# Interface mutations in an antibody Fv designed against a peptidase A2 domain

The target is a peptidase A2 domain-containing protein from the Parcubacteria group, and the sequence used may be one domain of it.

Target sequence: MKYRYTSFFPPDRTLKFIKKSIVSIEVFGPKDSKNFDALVDSGADCSLFNIQVAEVLGIDLSKARPARFTGISGQIDGYRLEKIKIKVDGLNESIKIPVCFIESPTVSLLLGQEGFFDQYRIRFEKDHDTFEITPAKK

Starting Fv: VH: EVQLVQSGAEVKKPGASVKVSCKASGYTFTSASIHWVRQAPGQGLEWIGYIGLFLKIATYRRKFQGRVTMTADTSTSTVYMELSSLRSEDTAVYYCARRIYLRHYLDYWGQGTLVTVSS VL: DVQVTQSPSSLSASVGDRVTITCRSSQSVSFFNGGYRLSWYLHKPGKAPQLLIYEASTRASGVPDRFSGSGSGTDFTLTISSLQPEDFATYYCQQQHLKRLTFGQGTKVEIK

Co-folded model of the target and the binder:
């Protein structure tokens, strides 16, 4: 499935807009699901979801494994679950990926290397304003 | 200077609703969450819930689920808490308080809003 | 849900006394970094609560050094080394778990 890059204008700036590889995904909790915009981020080792996603979906973090990440702002504490069900918009199948839930003023959802890039082939063609997500060959 | 300024005292009848505002200034509004805590006469502090201001998603203590709604207006840096189906036991001072992300504590508090529920 | 219990519920003391208040959590308040997500507040009638101690033992800015916090695991202590007239108040411990807050029931400190 091919997707277009999303354009963003930086706040308080007249600078050139920036483009991000953002795709809509459905995230499943035990009783509910909701759609969120997620950044496809080959530079992230694991997928990072804002902790409020778990709160709104009723995802139980009480048994989550604690996890620590080094970011630009220093170390960030998080809660890791191994099997979060997601469905990428425009694809037929859902998948389960490991996700670290973090509190962040800037991160909503990132899709990282572990799980997501293991199960999908991602082709970035930013110069053509597109990226492609296809199931990895079995 | 960080400030949280709340709306004034309210008197309500049982069954009504109340909406308390909390205007934040002196910091980046979206860098924190706002928690609501109340104290009924002769009682301790009771946590009601919070709203995260990046995604504007609220989380409520189970006791208040279904009666409380928290919202935010980033253009005015203001958070609102609405409590419906008021009872006499909802008479309390309601505080908003800031929690900086990645912290566990409430560093700045509003002045409090007295809500009185009486027939 | 995490339960937090303070002891005692109230106490009376004289100026200059050493006062100790305990806080017990039903679950460990530690996180993987060895820190403790436990804080202490002072609350006087007609005023907003004031943060005293965070991370179990770190004094908030402007808090006098007669206030100290200690403890680990599930058991925590607030100590006032030499009680002053302005220290009569109700004291609360507070835990955070999964961004939800739980307050202890409070300890009222009365000056004799």
């Amino acid at each position: 499935m091919k997707y277009r890059y999303t354009s963003f204008f930086p706040p308080d700036r007249t600078l050139k807009f920036i483009k991000k590889s953002i795709v809509s995904i459905e995230v499943f909790g035990p009783k509910d699901s909701k759609n969120f915009d997620a950044l496809v981020d080959s530079g992230a080792d694991c997928s990072l979801f804002n902790i409020q996603v778990a709160e709104v979906l009723g995802i139980d973090l009480s048994k989550a494994r604690p996890a620590r990440f080094t970011g630009i702002s220093g170390q960030i504490d998080g809660y890791r679950l191994e099997k979060i069900k997601i469905k990428v918009d425009g694809l037929n199948e859902s998948i389960k990926i490991p996700v670290c839930f973090i509190e962040s003023p800037t991160v909503s959802l990132l899709l990282g290397q572990e799980g997501f890039f293991d199960q999908y082939r991602i082709r970035f063609e930013k110069d053509h304003d597109t990226f492609e997500i296809t199931p990895a060959k079995k | 200077e960080v400030q949280l300024v709340q709306s004034g005292a309210e008197v309500k009848k049982p069954g009504a609703s109340v909406k308390v505002s909390c205007k934040a200034s002196g910091y980046t509004f979206t860098s924190a969450s706002i928690h609501w805590v109340r104290q009924a006469p002769g009682q301790g502090l009771e946590w009601i819930g919070y709203i995260g201001l990046f995604l504007k998603i609220a989380t409520y203590r189970r006791k208040f689920q279904g009666r409380v709604t928290m919202t935010a207006d980033t253009s005015t840096s203001t958070v609102y808490m609405e409590l419906s189906s008021l009872r006499s036991e909802d008479t309390a001072v309601y505080y908003c308080a800031r929690r900086i992300y990645l912290r566990h504590y409430l560093d700045y508090w509003g002045q409090g809003t007295l809500v009185t529920v009486s027939s | 849900d995490v339960q937090v219990t303070q002891s005692p519920s109230s106490l009376s003391a004289s100026v200059g006394d050493r006062v100790t208040i305990t806080c017990r959590s039903s679950q460990s308040v530690s996180f993987f970094n060895g820190g403790y997500r436990l804080s202490w507040y002072l609350h006087k009638p007609g005023k907003a609560p004031q943060l005293l101690i965070y991370e179990a033992s770190t004094r908030a800015s402007g808090v006098p050094d007669r206030f100290s916090g200690s403890g680990s695991g599930t058991d925590f202590t607030l100590t006032i080394s030499s009680l002053q007239p302005e220290d009569f108040a109700t004291y609360y411990c507070q835990q955070q778990h999964l961004k939800r807050l739980t307050f202890g029931q409070g300890t009222k400190v009365e000056i004799k």

The target site combines a helical stretch (I51 to V56), strand residues (N50, P66 to R68, Q75 to Y79) and loops (L61, S62, E103 to S108). Numbering is sequential along each chain, and binder residues are marked heavy or light. Each candidate is made from and compared with the reference, the best design so far. All structures and outcomes are computational predictions, untested by experiment.

## 1. Heavy 56 and light 98

With heavy K to L at position 56 and light L to I at position 98, the candidate is predicted to perform better against the target than the starting design. Heavy 56 still only grazes target Q52, and light I98 rests on target L61, S62 and Y79 as leucine does. These contacts do not explain the gain. Both mutations are carried forward.

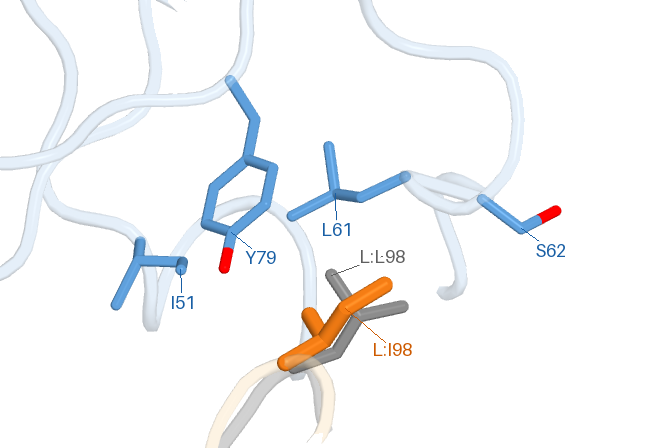
Light L to I at position 98, with the old side chain gray, the new one orange and target I51, L61, S62 and Y79 blue. These views use one predicted model apiece and draw its polar contacts as dashes; the text goes by what most predictions agree on, which may be fewer bonds.

## 2. Heavy 57 and light 32

Carrying heavy I to T at position 57 and light F to T at position 32, this candidate is expected to bind more weakly than the reference. Heavy T57 keeps target V56 and gains a hydrogen bond to E55, but loses the packing and backbone hydrogen bond with Q52. Light F32 covers target P66, A67, R68 and D77, whereas threonine only brushes P66 and A67. Reduced nonpolar coverage at either position may be responsible, and neither mutation is kept.

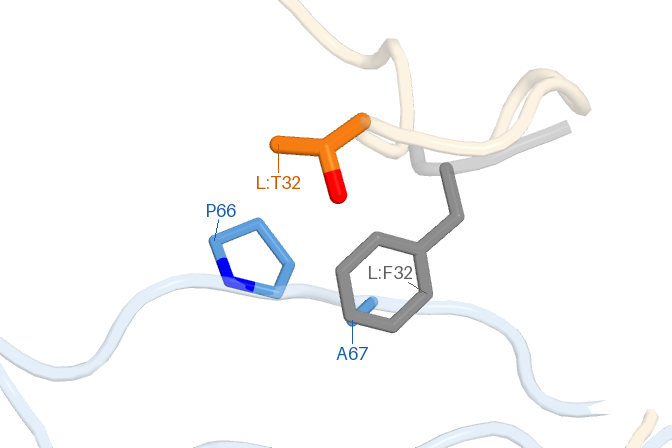
Light F to T at position 32 near target P66 and A67, with the old binder laid onto the new pose.

## 3. Heavy 50 and light 33

For heavy Y to N at position 50 with light N to I at position 33, predicted affinity is sharply down. In the reference, heavy Y50 only skims target Q52 and E55, and light N33 skims target R68 and Q75. The candidate cannot be placed reliably, and such slight contacts leave the loss unexplained. The reference stands.

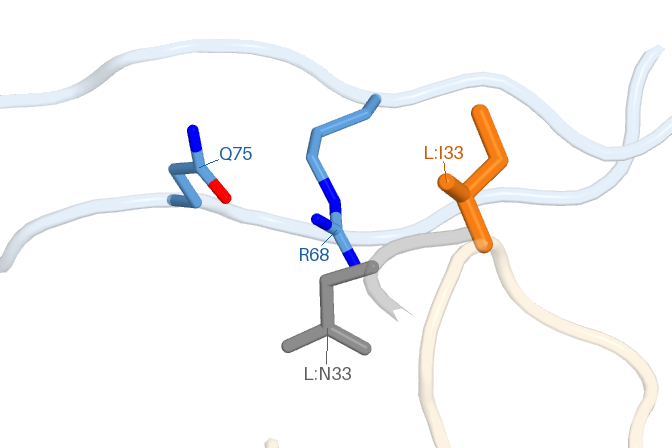
Light N to I at position 33, with target R68 and Q75.

## 4. Heavy 54 and light 31

Introduced together, heavy F to Y at position 54 and light F to I at position 31 severely compromise computed affinity. Heavy F54 lies along the target loop from P105 to S108, and light F31 lies against target D77 and Y79. An added hydroxyl or a lost flat ring could spoil these fits, but no dependable pose shows which. Both mutations are dropped.

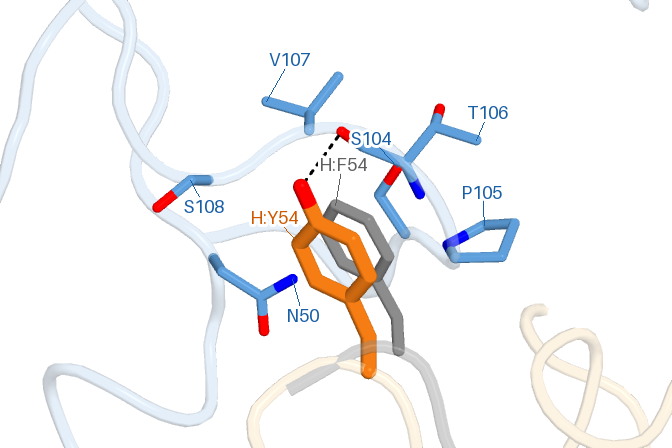
Heavy F to Y at position 54, with target N50 and S104 to S108.

## 5. Heavy 52 and light 33

The candidate with heavy G to S at position 52 and light N to Y at position 33 is predicted to perform far worse than the reference. Heavy G52 makes marginal contact with target Q52, as does light N33 with target R68 and Q75. Replacing glycine might crowd or reshape CDR-H2, although the new pose is too uncertain to tell. The reference is unchanged.

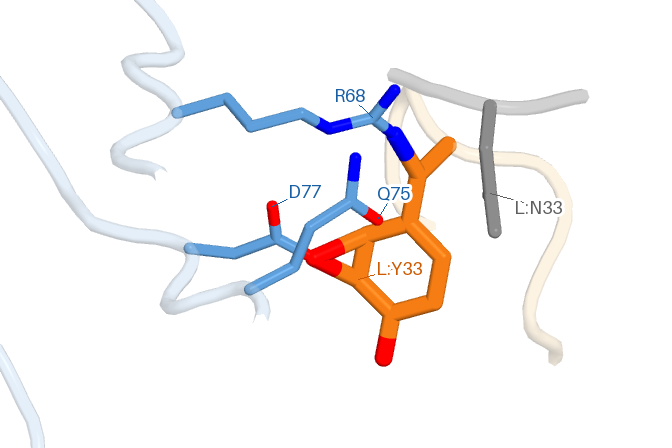
Light N to Y at position 33, with target R68, Q75 and D77.

## 6. Heavy 55 and light 32

With heavy L to W at position 55 and light F to K at position 32, modelled binding is weaker than in the reference. Heavy L55 fits against target N50 and Q52, where tryptophan may be too bulky. At light 32, lysine would trade ring packing for a positive charge near target R68. No reliable complex confirms either inference, and the candidate is set aside.

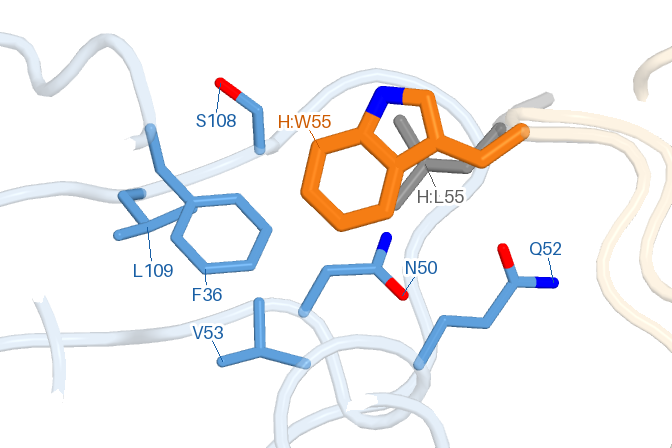
Heavy L to W at position 55, with target N50, Q52, V53 and S108.

## 7. Heavy 50 and heavy 54

For heavy Y to N at position 50 with heavy F to L at position 54, predicted affinity falls steeply. Heavy Y50 scarcely reaches target Q52 and E55, while the heavy F54 ring spans target P105 to S108. Leucine may cover that loop less well, but the new geometry is unresolved and the two effects cannot be separated. Neither mutation is retained.

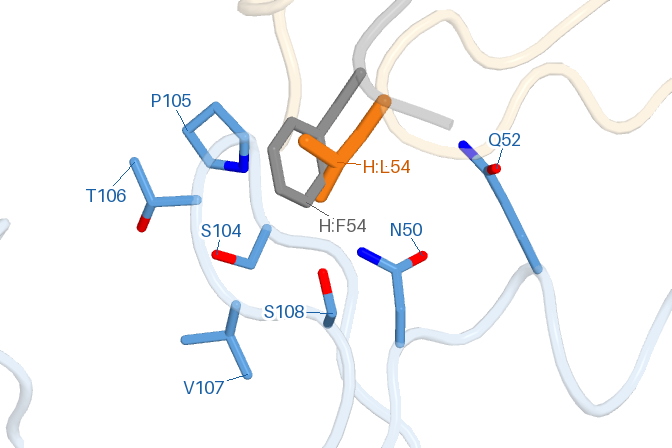
Heavy F to L at position 54, with target N50, Q52 and S104 to S108.

## 8. Heavy 55 and light 31

Introducing heavy L to N at position 55 and light F to K at position 31 greatly reduces expected affinity. Heavy L55 sits against target N50 and Q52, and light F31 against target D77 and Y79. Both replacements are polar, so the loss suggests that nonpolar packing matters even beside polar residues, though no trustworthy pose emerges. The reference stays.

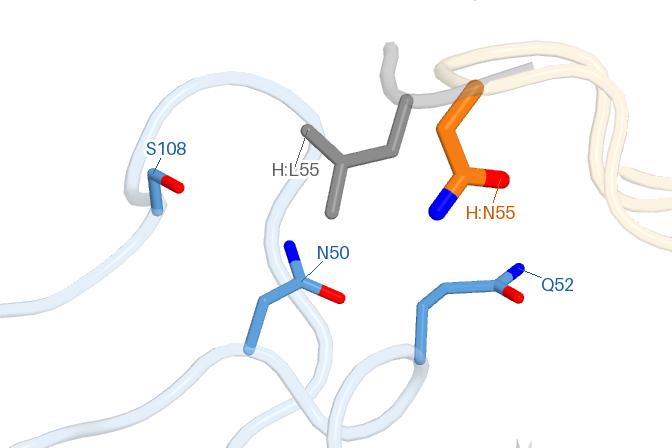
Heavy L to N at position 55, with target N50, Q52 and S108.

## 9. Heavy 50 and light 98

With heavy Y to N at position 50 and light I to L at position 98, the candidate is predicted to perform far worse than the reference. Its placement is uncertain, but the light mutation merely restores the starting residue, which also contacts target L61, S62 and Y79. Suspicion therefore falls on heavy N50, shared with candidates 3 and 7, although it is not tested alone. Both mutations are discarded.

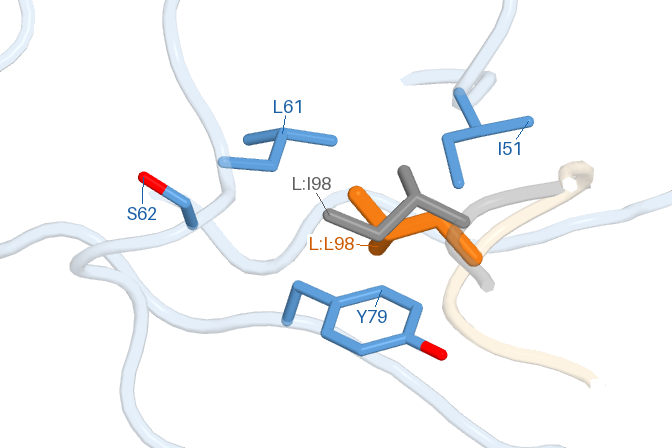
Light I to L at position 98, with target I51, L61, S62 and Y79.

## 10. Light 35 and light 99

Carrying light G to I at position 35 and light K to L at position 99, this candidate is expected to bind more tightly than the reference. Light 35 has no stable target contact in either form. Light L99 keeps the packing against target I51 but gives up contact with E103, including a salt bridge. Meanwhile, light F32 exchanges target A67 and R68 for Y79, and light F31 leaves target D77. Leucine may suit the nonpolar target I51, or isoleucine may reshape CDR-L1. Both mutations enter the reference.

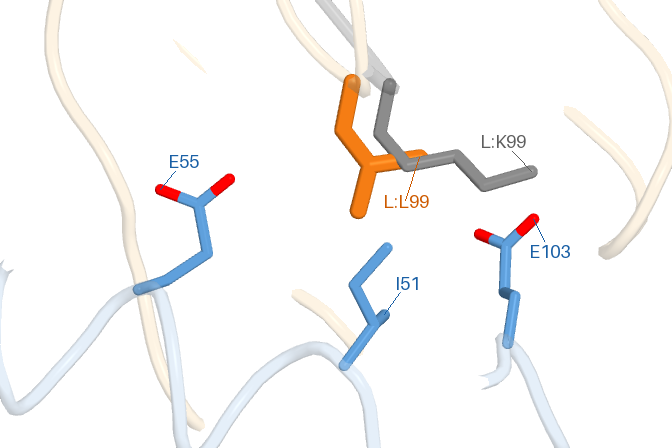
Light K to L at position 99, with target I51, E55 and E103.

## 11. Heavy 57 and light 32

For heavy I to R at position 57 with light F to M at position 32, predicted affinity is essentially flat. Heavy R57 preserves the backbone hydrogen bond to target Q52 and lies against E55 and V56. Light M32 keeps target P66 and trades D77 and Y79 for R68. These long side chains may supply packing that the threonines of candidate 2 cannot. The reference is kept.

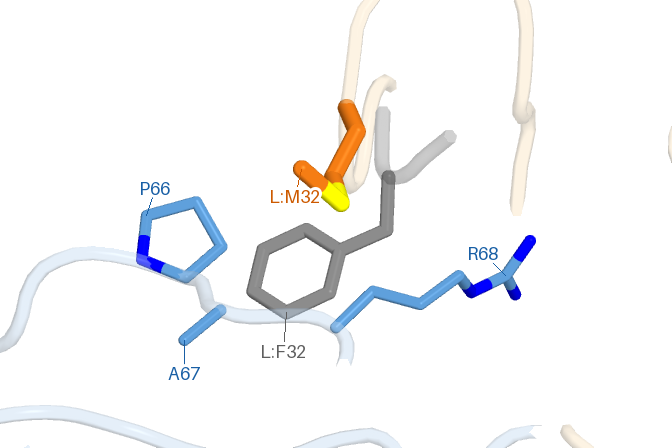
Light F to M at position 32 near target P66, A67 and R68, with the old binder laid onto the new pose.

## 12. Heavy 59 and light 99

Introduced together, heavy T to A at position 59 and light L to P at position 99 strongly compromise computed affinity. Heavy A59 still touches target E55 but lacks the hydroxyl that bonds to it. Light P99 contacts target E55 instead of I51, and heavy L102 loses target I76. The lost bond, lost packing or proline's constraint on CDR-L3 could each contribute. Neither mutation is kept.

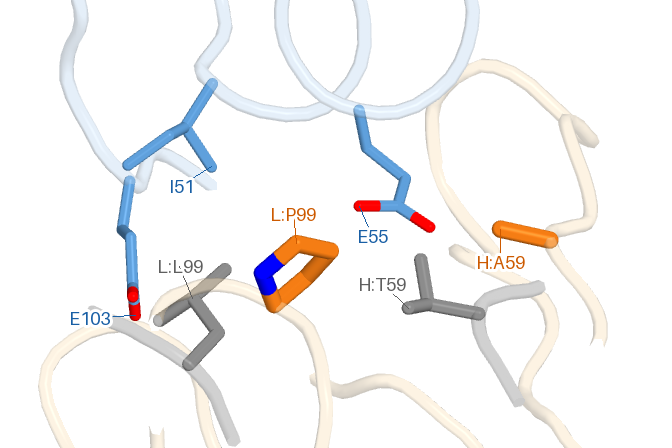
Light L to P at position 99 and heavy T to A at position 59, with target I51, E55 and E103.

## 13. Heavy 54 and light 33

The candidate with heavy F to I at position 54 and light N to W at position 33 is predicted to perform about on a par with the reference. Heavy I54 holds target P105 and S108 but loses T106 and V107. Light 33 extends its contact from target R68 to P66, A67 and D77, possibly compensating. Heavy T59 also loses its hydrogen bond to target E55, suggesting that this bond alone does not explain candidate 12. The reference remains.

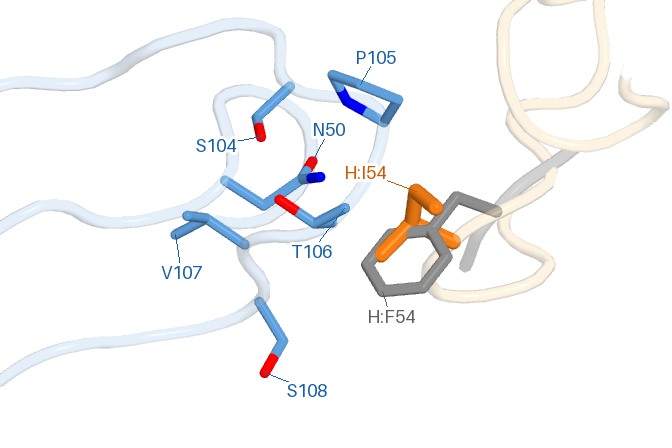
Heavy F to I at position 54, with target N50 and S104 to S108.

## 14. Heavy 55 and heavy 57

With heavy L to Q at position 55 and heavy I to N at position 57, modelled binding is far weaker than in the reference. The original aliphatic pair covers target N50, Q52 and V56. Amides are costlier to bury and may replace that surface poorly, although the new contacts cannot be assigned with confidence. The candidate is dropped.

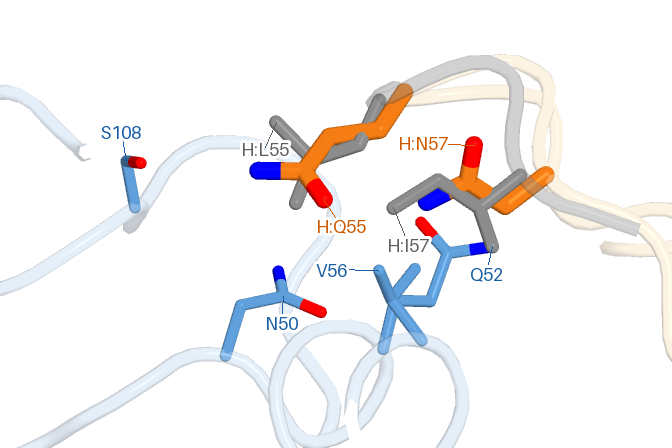
Heavy L to Q at position 55 and heavy I to N at position 57, with target N50, Q52, V56 and S108.

## 15. Heavy 50 and heavy 102

For heavy Y to K at position 50 with heavy L to N at position 102, predicted affinity is up. Heavy K50 turns a glancing contact with target E55 into a salt bridge. Heavy N102 no longer packs against target E103, but keeps its own backbone bond to that residue and its contact with target I76. It also adds hydrogen bonds to the target backbone at D77 and E103, while heavy L55 and L56 gain backbone bonds to target Q52. Either new polar pairing may account for the gain, and both mutations are carried forward.

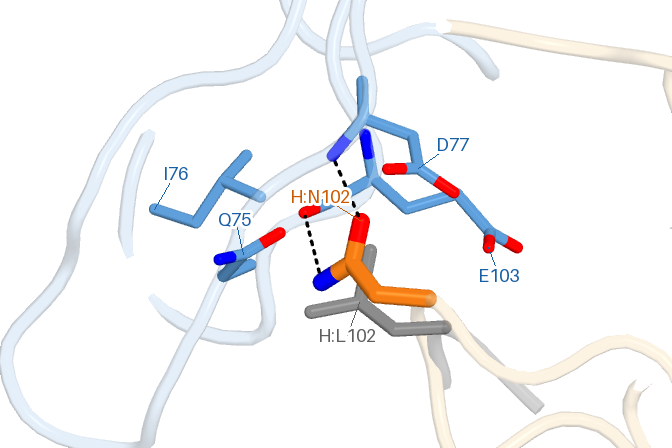
Heavy L to N at position 102, with target Q75, I76, D77 and E103.

## Best design and target preferences

Candidate 15 is the best overall and is predicted to bind far better than the starting design. It differs by heavy K50, L56 and N102 and light I35, I98 and L99.

Final Fv: VH: EVQLVQSGAEVKKPGASVKVSCKASGYTFTSASIHWVRQAPGQGLEWIGKIGLFLLIATYRRKFQGRVTMTADTSTSTVYMELSSLRSEDTAVYYCARRIYNRHYLDYWGQGTLVTVSS VL: DVQVTQSPSSLSASVGDRVTITCRSSQSVSFFNGIYRLSWYLHKPGKAPQLLIYEASTRASGVPDRFSGSGSGTDFTLTISSLQPEDFATYYCQQQHILRLTFGQGTKVEIK

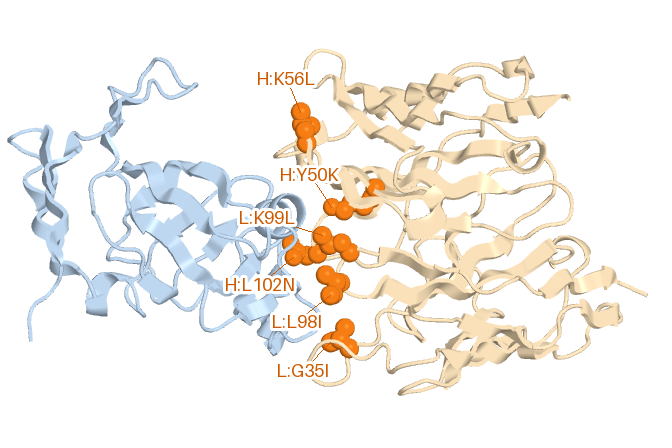
The final complex, with the target pale blue, the binder pale orange and side chains that differ from the start as orange spheres.

Because mutations come in pairs, preferences at single positions are inferences. The predictions favor a largely hydrophobic CDR-H2, with heavy F54 on the target P105 to S108 loop, heavy L55 and I57 against the target helix, and backbone bonds to target Q52. They also favor aromatic light F31 and F32 over the target strands, light I98 beside target L61 and Y79, and light L99 on target I51. Heavy R57 with light M32, and heavy I54 with light W33, appear tolerated.

Polar side chains are favored where they have a defined partner. Heavy K50 and T59 meet target E55, heavy R99 meets target E103, light R37 meets target D77 and Y79, and heavy N102 bonds to the target backbone.

The predictions disfavor combinations containing asparagine at heavy 50, serine at heavy 52, tyrosine or leucine at heavy 54, amides or tryptophan at heavy 55, or short polar residues at heavy 57. The same holds for isoleucine or lysine at light 31, threonine or lysine at light 32, and proline at light 99 paired with alanine at heavy 59.